The starting design was an antibody Fv that sat across two helices and the neighboring strands and loop of a thermonuclease family protein from Phenylobacterium sp. All structures and effects described here came from comparing computed models, not from measurements.

Target sequence: MPSYLGKGKTFSGPVTYVGDADSLCVAVGGRAPENLVEVRVADFYGPEINAPGGRDGKATLERIVKDRHVVCTAGRRSYDRVVATCRLGGVTIGDLMRGAGVEEGGNGR

Starting design: VH: QVQLQESGPGLVKPSETLSLTCAVSGYSNISEYYLGWIRQPPGKGLEWIGSILLSEFTSYNPSLKSRVTISVDTSKNQFSLKLSSVTAADTAVYYCAGKELIYSGFGNWGQGTLVTVSS VL: QSVLTQPPSVSAAPGQKVTISCSGSSSNFGTQLISWYQQLPGTAPKLLIYDNNQRPSGIPDRFSGSKSGTSATLGITGLQTGDEADYYCGTPGRGASFVFGGGTKLEIK

Folding the sequences together gives this model.
């Protein structure tokens, strides 16, 4: 992960993989693996995988963002991840997921 | 090169359903786009009606949501608008438009079609 | 939902410069990406600017965009009589929605 990604810094690139409904990896300039930024999406709390009435949140996020260019604003770091607000075409990933009908998980309840 | 073309009746009676189709040409897969319907009453501004994302996920203007359906026929590269229970207030030029997901704006527009709701 | 406010009209002489403002009321305006559209009389809107300040191919550089704080601005220099049109700002909104400003009529004297 590039060391220059402090809080408030912008980074962008294609989404190379989706870990789950609120986790993804963005490739920025440079060489792998140092150019890979692991992101926890700041504005979406992913649903429980088995929740009724929904698509698999991971699969939905993949369909929306995989291999597409996103622009992210870094928040705090959590070990080897950045909590970030990421946008596709100016729309946050959280808003895209809610617009796709994916319900957010409860607050652990 | 992407081109969009609206089609449908130019005159609709009050209380009936306005139905329009947008034919899209110049790319192989409309499933990868954000496709929208926008209208403009005579002498007034642009109003977003609704859109379909990736040929699956619809979003509608809250003021119209109860009356609007947008659908896609991917085999024909077409998407459609139905607006039910129309009144004279629905008289407008109707545009279809396309936006790539990575950009913030509608890059491709149809020429527009006037729909008059006449009582 | 977002509201984009534009002045109803502006006017200027040929050869001069004009700016058109687009003000957002949403707390998200600072992170939203603004697009601008020209609508010549009797025609469909045409994209002039996307992502705040990017010009599509074929748009001359006398059209420019900027965004600061709660306001976005379309700048037009070297005004020509053919620039007489309505100008709209727009932005993606919540839930994969979209919002247009009320429009600004540019009159060339």
């Amino acid at each position: 992960m590039p060391s220059y990604l402090g809080k408030g810094k912008t980074f962008s690139g294609p989404v190379t993989y989706v870990g789950d409904a609120d986790s993804l990896c963005v490739a920025v300039g440079g060489r792998a693996p140092e150019n890979l930024v692991e992101v926890r999406v700041a504005d979406f709390y992913g649903p429980e995988i088995n929740a009724p009435g929904g698509r698999d949140g991971k699969a939905t996020l993949e369909r929306i963002v995989k291999d597409r260019h996103v622009v992210c604003t870094a928040g705090r770091r959590s070990y080897d991840r950045v909590v970030a607000t990421c946008r596709l075409g100016g729309v946050t990933i959280g808003d895209l997921m809610r617009g796709a009908g994916v319900e957010e998980g409860g607050n652990g309840r | 090169q992407v081109q969009l073309q609206e089609s449908g009746p130019g005159l609709v009676k009050p209380s009936e359903t306005l139905s329009l189709t947008c034919a899209v040409s110049g790319y192989s897969n409309i499933s990868e786009y954000y496709l929208g319907w926008i209208r403009q009453p005579p002498g007034k501004g642009l109003e977003w009606i609704g859109s379909i994302l990736l040929s699956e996920f619809t979003s509608y203007n809250p003021s119209l949501k109860s009356r609007v359906t947008i659908s896609v026929d991917t085999s024909k590269n077409q998407f459609s608008l139905k607006l039910s229970s129309v009144t004279a207030a629905d008289t407008a030029v109707y545009y279809c438009a396309g936006k790539e997901l990575i950009y913030s704006g509608f890059g491709n527009w149809g020429q527009g079609t006037l729909v008059t709701v006449s009582s | 939902q977002s509201v984009l406010t534009q002045p109803p009209s502006v006017s200027a002489a040929p050869g001069q410069k004009v700016t058109i403002s687009c003000s957002g009321s949403s707390s998200n305006f600072g992170t939203q990406l603004i697009s601008w559209y020209q609508q010549l009389p009797g025609t469909a809107p045409k994209l002039l600017i996307y992502d705040n300040n990017q010009r599509p191919s074929g748009i001359p550089d006398r059209f420019s965009g900027s965004k600061s704080g709660t306001s976005a601005t379309l700048g037009i220099t070297g005004l020509q009589t053919g620039d007489e049109a309505d100008y709209y700002c727009g932005t993606p909104g919540r839930g994969a929605s979209f919002v247009f400003g009320g429009g600004t009529k540019l009159e060339i004297k």

Residues are numbered sequentially along each chain, not by an antibody scheme. In CDR-H2, heavy Leu54 lay against target Arg63 and Ile64, heavy Glu56 formed a salt bridge with target Arg63, and heavy Phe57 reached target Ala100. In CDR-H3, heavy Leu101 and Ile102 rested on target Arg68 and Leu88. Light Thr31 and Leu33 of CDR-L1 met target Arg87, Gly89 and Gly90, while light Pro92 of CDR-L3 touched target Val91. This design was the initial baseline, the running best on which each mutant was built and against which it was judged.

The first mutant, heavy Leu101Ile + Ile102Arg, changed both CDR-H3 residues that lay on target Arg68 and Leu88. The modelled interface deteriorated sharply. The antibody could no longer be placed reliably, so no contacts showed whether the altered branching or the added charge mattered more.

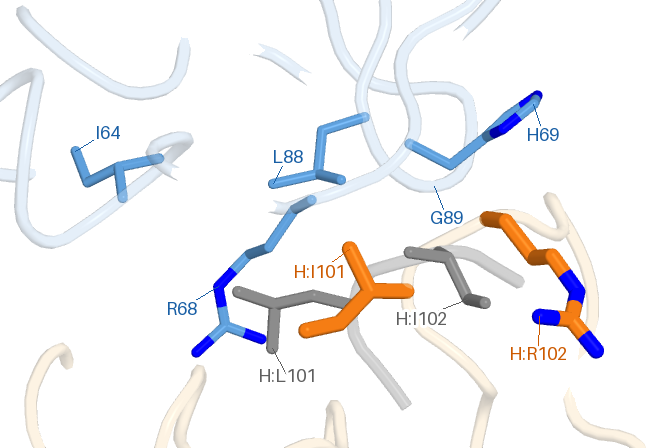
Heavy Leu101Ile + Ile102Arg, with old side chains in gray, new ones in orange, and target residues including Arg68, His69 and Leu88 in blue. The close-ups each come from a single predicted structure, whose polar contacts are dashed; the text goes by what most predictions agree on, which may be fewer bonds.

Heavy Tyr34Asn shortened a CDR-H1 residue that had no consistent contact with the target. Predicted affinity decreased, and the binding position became uncertain. The aromatic ring may have supported the neighboring loops in a way that a small amide could not.

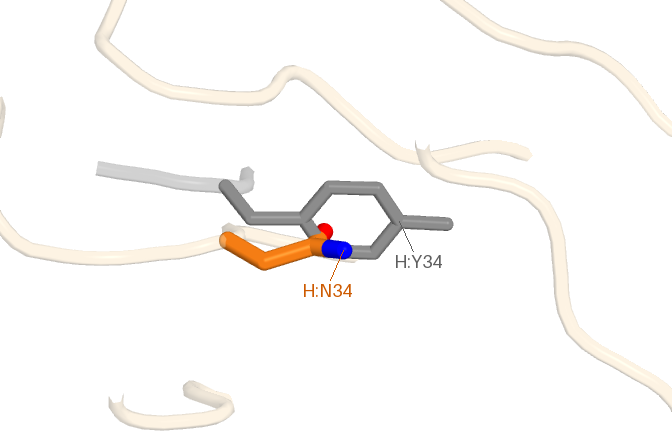
Heavy Tyr34Asn, with no target residue near enough to draw.

Heavy Ile102Arg + light Gly95Arg replaced the isoleucine on target Arg68 and Leu88 and a CDR-L3 glycine that grazed target Asp95 and Gly99. The modelled interface improved, and this mutant became the baseline. Heavy Arg102 lay against target His69, while light Arg95 rested on target Arg98 and Gly99 and hydrogen-bonded to the backbone of the former. Arginine's long reach plausibly helped, though neither edit was tested alone.

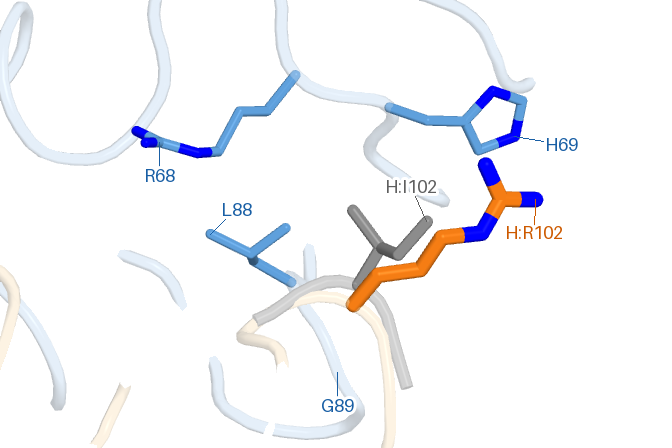
Heavy Ile102Arg beside target Arg68, His69, Leu88 and Gly89.

Next came heavy Glu32Arg + Leu101Phe. The glutamate, in CDR-H1, formed a salt bridge with target Arg68; the leucine touched target Arg68 and Leu88 and shared a backbone hydrogen bond with target Gly89. Predicted affinity decreased greatly, and no dependable arrangement emerged. Repulsion between arginines or crowding by the ring could have been responsible.

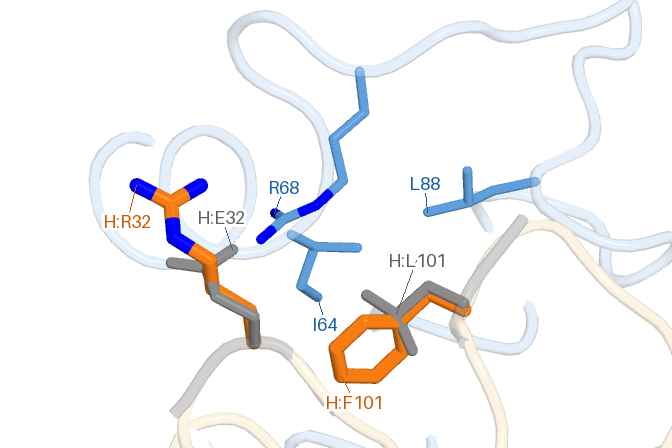
Heavy Glu32Arg + Leu101Phe, laid onto the earlier pose, near target Ile64, Arg68 and Leu88.

Light Gln32Arg + Arg94Pro altered a CDR-L1 residue without a lasting partner and a CDR-L3 arginine that leaned on target Asp95. The modelled interface deteriorated severely. With the antibody's placement unresolved, the contacts offered no explanation.

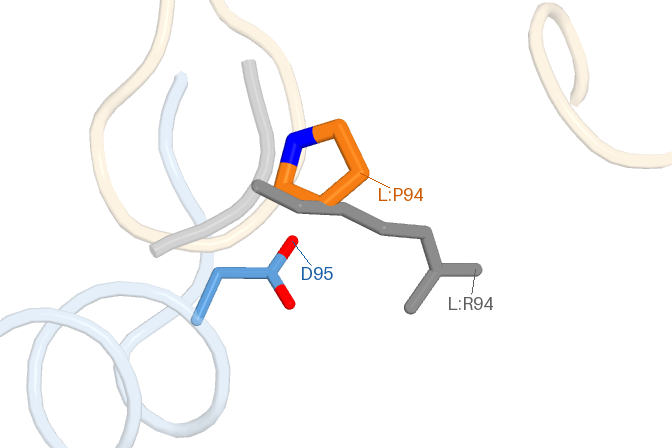
Light Arg94Pro next to target Asp95.

In CDR-H2, heavy Glu56Gln + Phe57Ile neutralized the salt-bridge partner of target Arg63 and removed the ring lying on target Thr60 and Ala100. A large decrease in predicted affinity followed, with no trustworthy binding geometry. Losing the charge pair, the broad aromatic surface or both probably loosened this loop's hold on the helices.

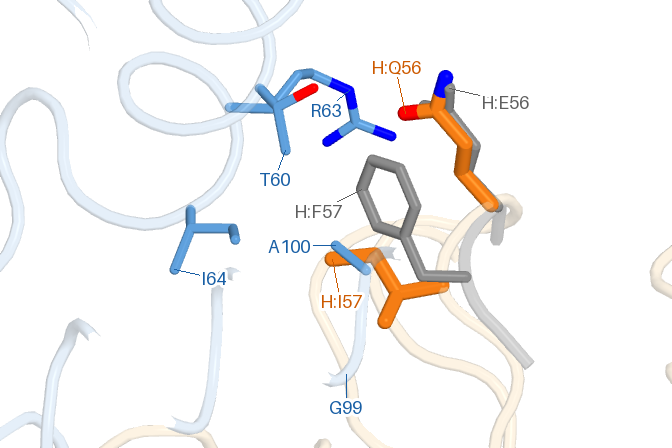
Heavy Glu56Gln + Phe57Ile, laid onto the earlier pose, near target Thr60, Arg63, Ile64 and Ala100.

Light Pro92Ala + Arg94Pro moved a proline along CDR-L3, changing the residues that touched target Val91 and Asp95, respectively. Predicted affinity increased, and both edits entered the baseline. Light Ala92 stayed on target Val91, while light Pro94 only brushed target Asp95. Because proline restricts the backbone, the gain may have come from loop shape. The same Arg94Pro edit had fared badly alongside light Gln32Arg, a reminder that a pair's result need not apply to each member.

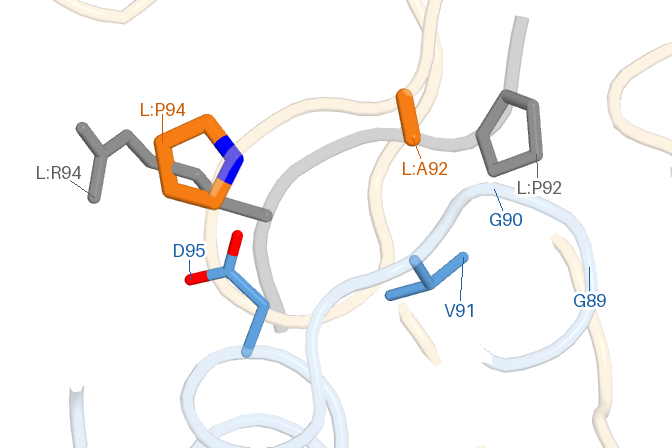
Light Pro92Ala + Arg94Pro with target Gly89, Gly90, Val91 and Asp95.

Heavy Leu101Ile + Tyr103Phe edited the leucine on target Leu88 and Gly89 and a CDR-H3 tyrosine that skimmed target Gly89 and Gly90. The modelled interface deteriorated markedly. Local contacts largely survived, but heavy Phe57 left target Thr60, and light Arg95 lost its hydrogen bond to target Arg98. Small changes in CDR-H3 apparently spread to other loops.

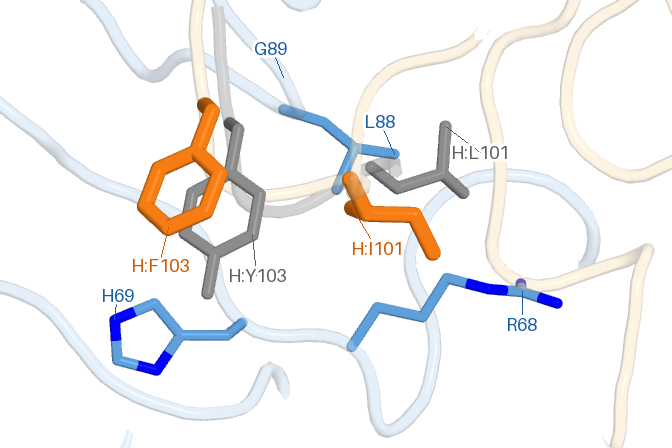
Heavy Leu101Ile + Tyr103Phe near target Arg68, His69, Leu88 and Gly89.

Light Ala96Leu enlarged a CDR-L3 residue whose backbone hydrogen-bonded to that of target Asp95. Predicted affinity decreased steeply. The leucine reached target Leu96 and Gly99, but the backbone bond vanished, and light Arg95 let go of target Arg98. The added hydrophobic contact seemed a poor trade for the loop's polar anchors.

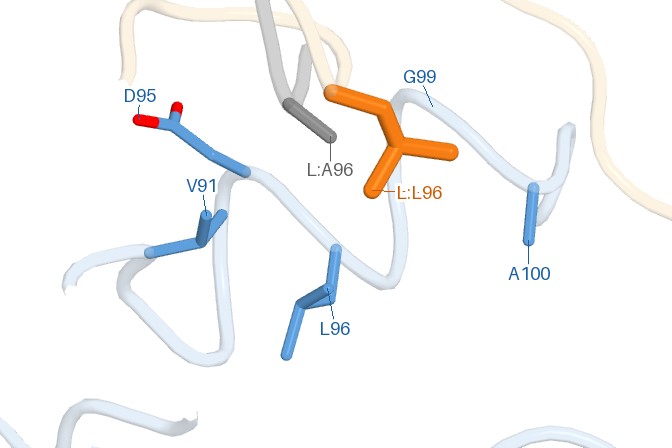
Light Ala96Leu among target Val91, Asp95, Leu96 and Gly99.

Heavy Leu101Ile was then tried alone, at the position touching target Leu88 and bonded to the backbone of target Gly89. The modelled interface deteriorated greatly. Isoleucine kept those contacts and also touched target Arg68, while heavy Leu54 lost that arginine and heavy Phe57 lost target Ile64. Isoleucine branches closer to the backbone than leucine, which may have unsettled the fit. This edit alone could account for the earlier losses in mutants containing it.

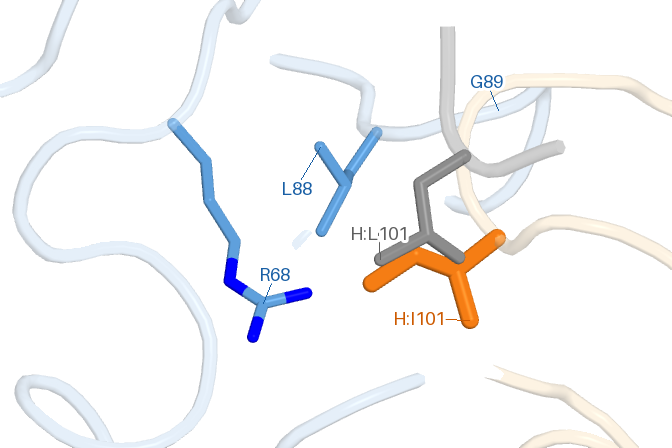
Heavy Leu101Ile with target Arg68, Leu88 and Gly89.

Heavy Leu54Asn + light Ala96Tyr changed the leucine resting on target Arg68 and the alanine bonded to target Asp95. Predicted affinity decreased sharply, and the model found no convincing placement. The bulky tyrosine may have displaced CDR-L3, but the pairing left the cause open.

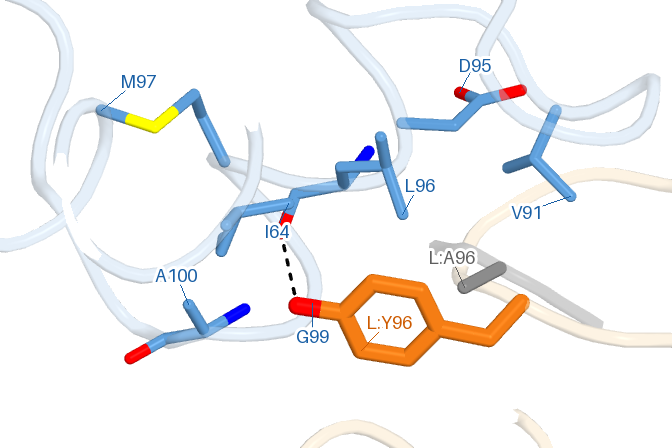
Light Ala96Tyr amid target Val91, Asp95, Leu96, Gly99 and Ala100.

Heavy Tyr103Met + light Gly93Asn involved glancing contacts: the tyrosine with target Gly89 and Gly90, the CDR-L3 glycine with target Asp95. The result was a severe deterioration of the modelled interface. The antibody shifted, leaving the methionine without a regular partner and the asparagine just reaching target Ala100 and Gly101. Heavy Leu54, Phe57 and Leu101 all lost contacts, suggesting that peripheral residues could help set the whole orientation.

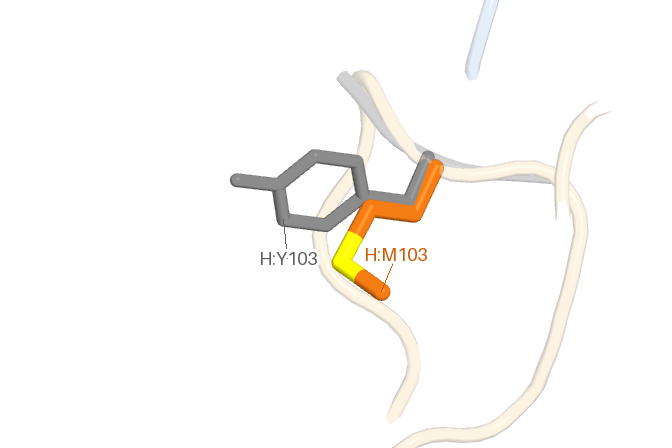
Heavy Tyr103Met, with the old binder laid onto the new pose and no target residue near enough to draw.

Heavy Glu32Trp + Glu56Arg replaced the glutamates paired with target Arg68 and Arg63. Predicted affinity was essentially unchanged, so the baseline stood. The antibody repositioned, putting the tryptophan on target Arg63 and Ile64 and the new arginine on target Gly99 and Gly101. Fresh packing by heavy Leu53 and Leu54 may have offset the lost salt bridges.

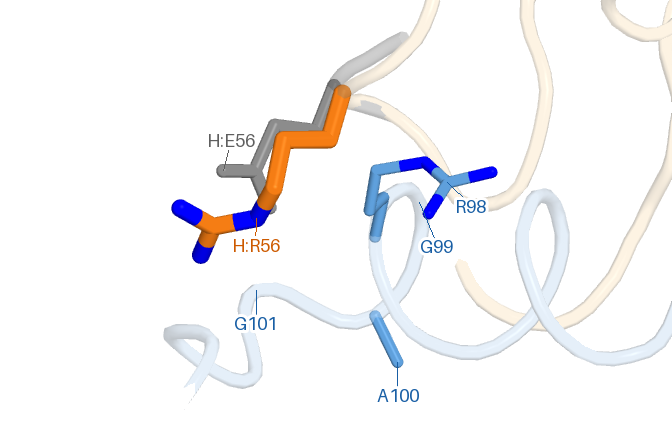
Heavy Glu56Arg near target Arg98, Gly99, Ala100 and Gly101, with the old binder laid onto the new pose.

Heavy Glu56Asp + light Ala96His shortened the partner of target Arg63 and enlarged the residue bonded to target Asp95. The modelled interface held about level, and neither edit was kept. Aspartate preserved the salt bridge, while histidine traded the backbone bond for contact with target Val91, Leu96 and Gly99. Unlike the leucine mutant at light 96, this one kept light Arg95 on target Arg98, so preserving that contact may have mattered more than size itself.

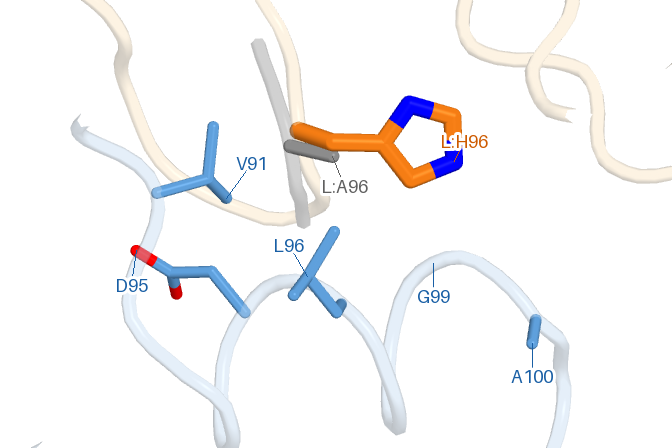
Light Ala96His beside target Val91, Asp95, Leu96 and Gly99.

Heavy Leu54Gln put an amide where leucine had leaned on target Arg68. Predicted affinity increased, giving a new baseline. Glutamine lay against target Ile64 and Arg68 and hydrogen-bonded to the isoleucine's backbone, something leucine's side chain could not do and a likely source of the gain. Elsewhere, heavy Tyr34 settled on target Val91, although the salt bridge from heavy Glu32 was among the contacts lost.

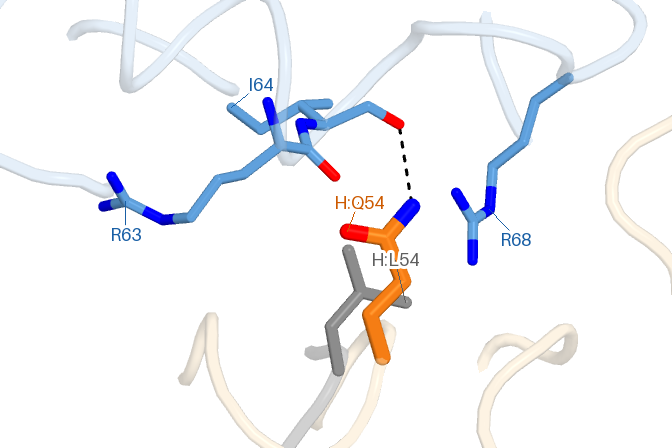
Heavy Leu54Gln with target Arg63, Ile64 and Arg68.

Heavy Gln54Asn + Lys99Gly shortened that amide on target Ile64 and Arg68 and removed a CDR-H3 lysine hydrogen-bonded to the backbone of target Gly89. The modelled interface improved, and both edits were carried forward. Asparagine hydrogen-bonded to target Arg68 and the backbones of target Arg63 and Ile64; glycine made no persistent contact. Heavy Leu53 and light Ala96 also closed onto target Leu96. The smaller residues may have allowed a closer fit, though their contributions could not be separated.

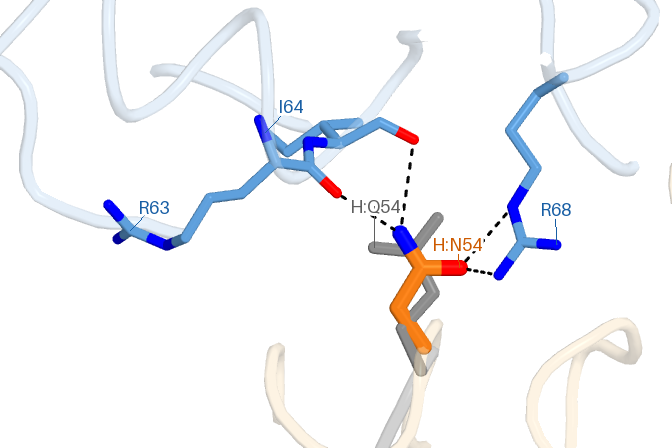
Heavy Gln54Asn with target Arg63, Ile64 and Arg68.

Heavy Tyr34Asn + Leu101Ile changed the tyrosine now on target Val91 and the leucine on target Leu88 and Gly89. Predicted affinity decreased greatly. Isoleucine retained the local contacts, but the new asparagine only grazed target Gly89, and heavy Asn54 and light Arg95 lost their hydrogen bonds to target Arg63 and Asp95, respectively. Each edit had been unfavorable alone, so both probably contributed.

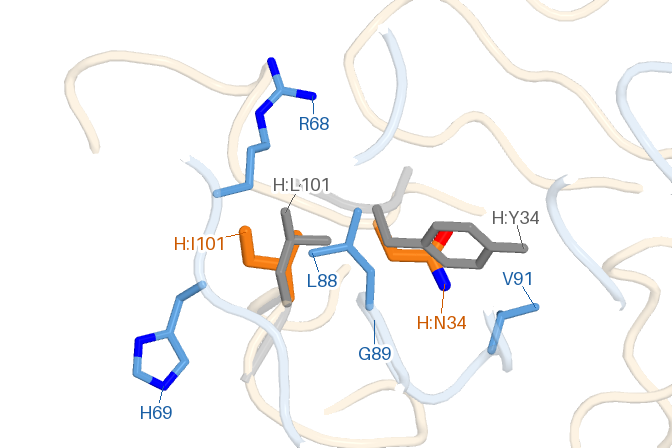
Heavy Tyr34Asn + Leu101Ile near target Arg68, Leu88, Gly89 and Val91.

The best design overall carried heavy Leu54Asn + Lys99Gly + Ile102Arg and light Pro92Ala + Arg94Pro + Gly95Arg. Its interface was confidently modelled, and its predicted affinity had increased greatly over the start.

Final design: VH: QVQLQESGPGLVKPSETLSLTCAVSGYSNISEYYLGWIRQPPGKGLEWIGSILNSEFTSYNPSLKSRVTISVDTSKNQFSLKLSSVTAADTAVYYCAGGELRYSGFGNWGQGTLVTVSS VL: QSVLTQPPSVSAAPGQKVTISCSGSSSNFGTQLISWYQQLPGTAPKLLIYDNNQRPSGIPDRFSGSKSGTSATLGITGLQTGDEADYYCGTAGPRASFVFGGGTKLEIK

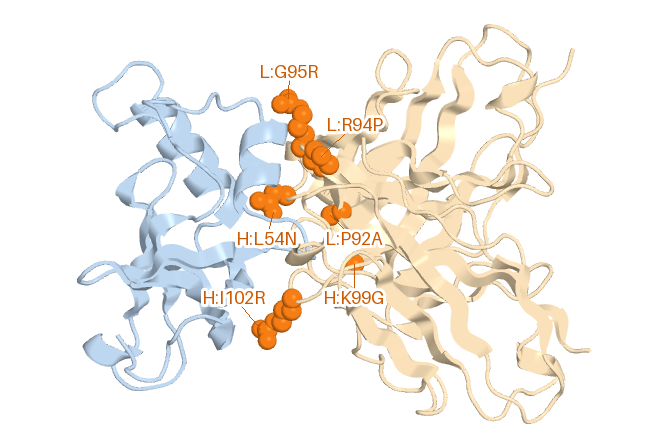
The whole final complex, with the target pale blue, the binder pale orange and side chains that differ from the start as orange spheres.

Taken together, the predictions favored a binder that combined hydrogen bonds to the target's exposed backbone with closely fitted hydrophobic contacts. Around target Arg63, Ile64 and Arg68, that meant an amide at heavy 54, accompanied by an acid at heavy 56 and phenylalanine at heavy 57. Along target Leu88 to Val91, it meant leucine at heavy 101 and tyrosine at heavy 34. Arginines at heavy 102 and light 95, reaching target His69 and Arg98, were favored as a pair, as were alanine at light 92 and proline at light 94. Alanine at light 96 kept the backbone bond to target Asp95.

The predictions argued most clearly against isoleucine at heavy 101, asparagine at heavy 34 and leucine at light 96. More broadly, they disfavored edits that looked harmless locally but pulled CDR-H2 or CDR-L3 away from its contacts on the target's helices.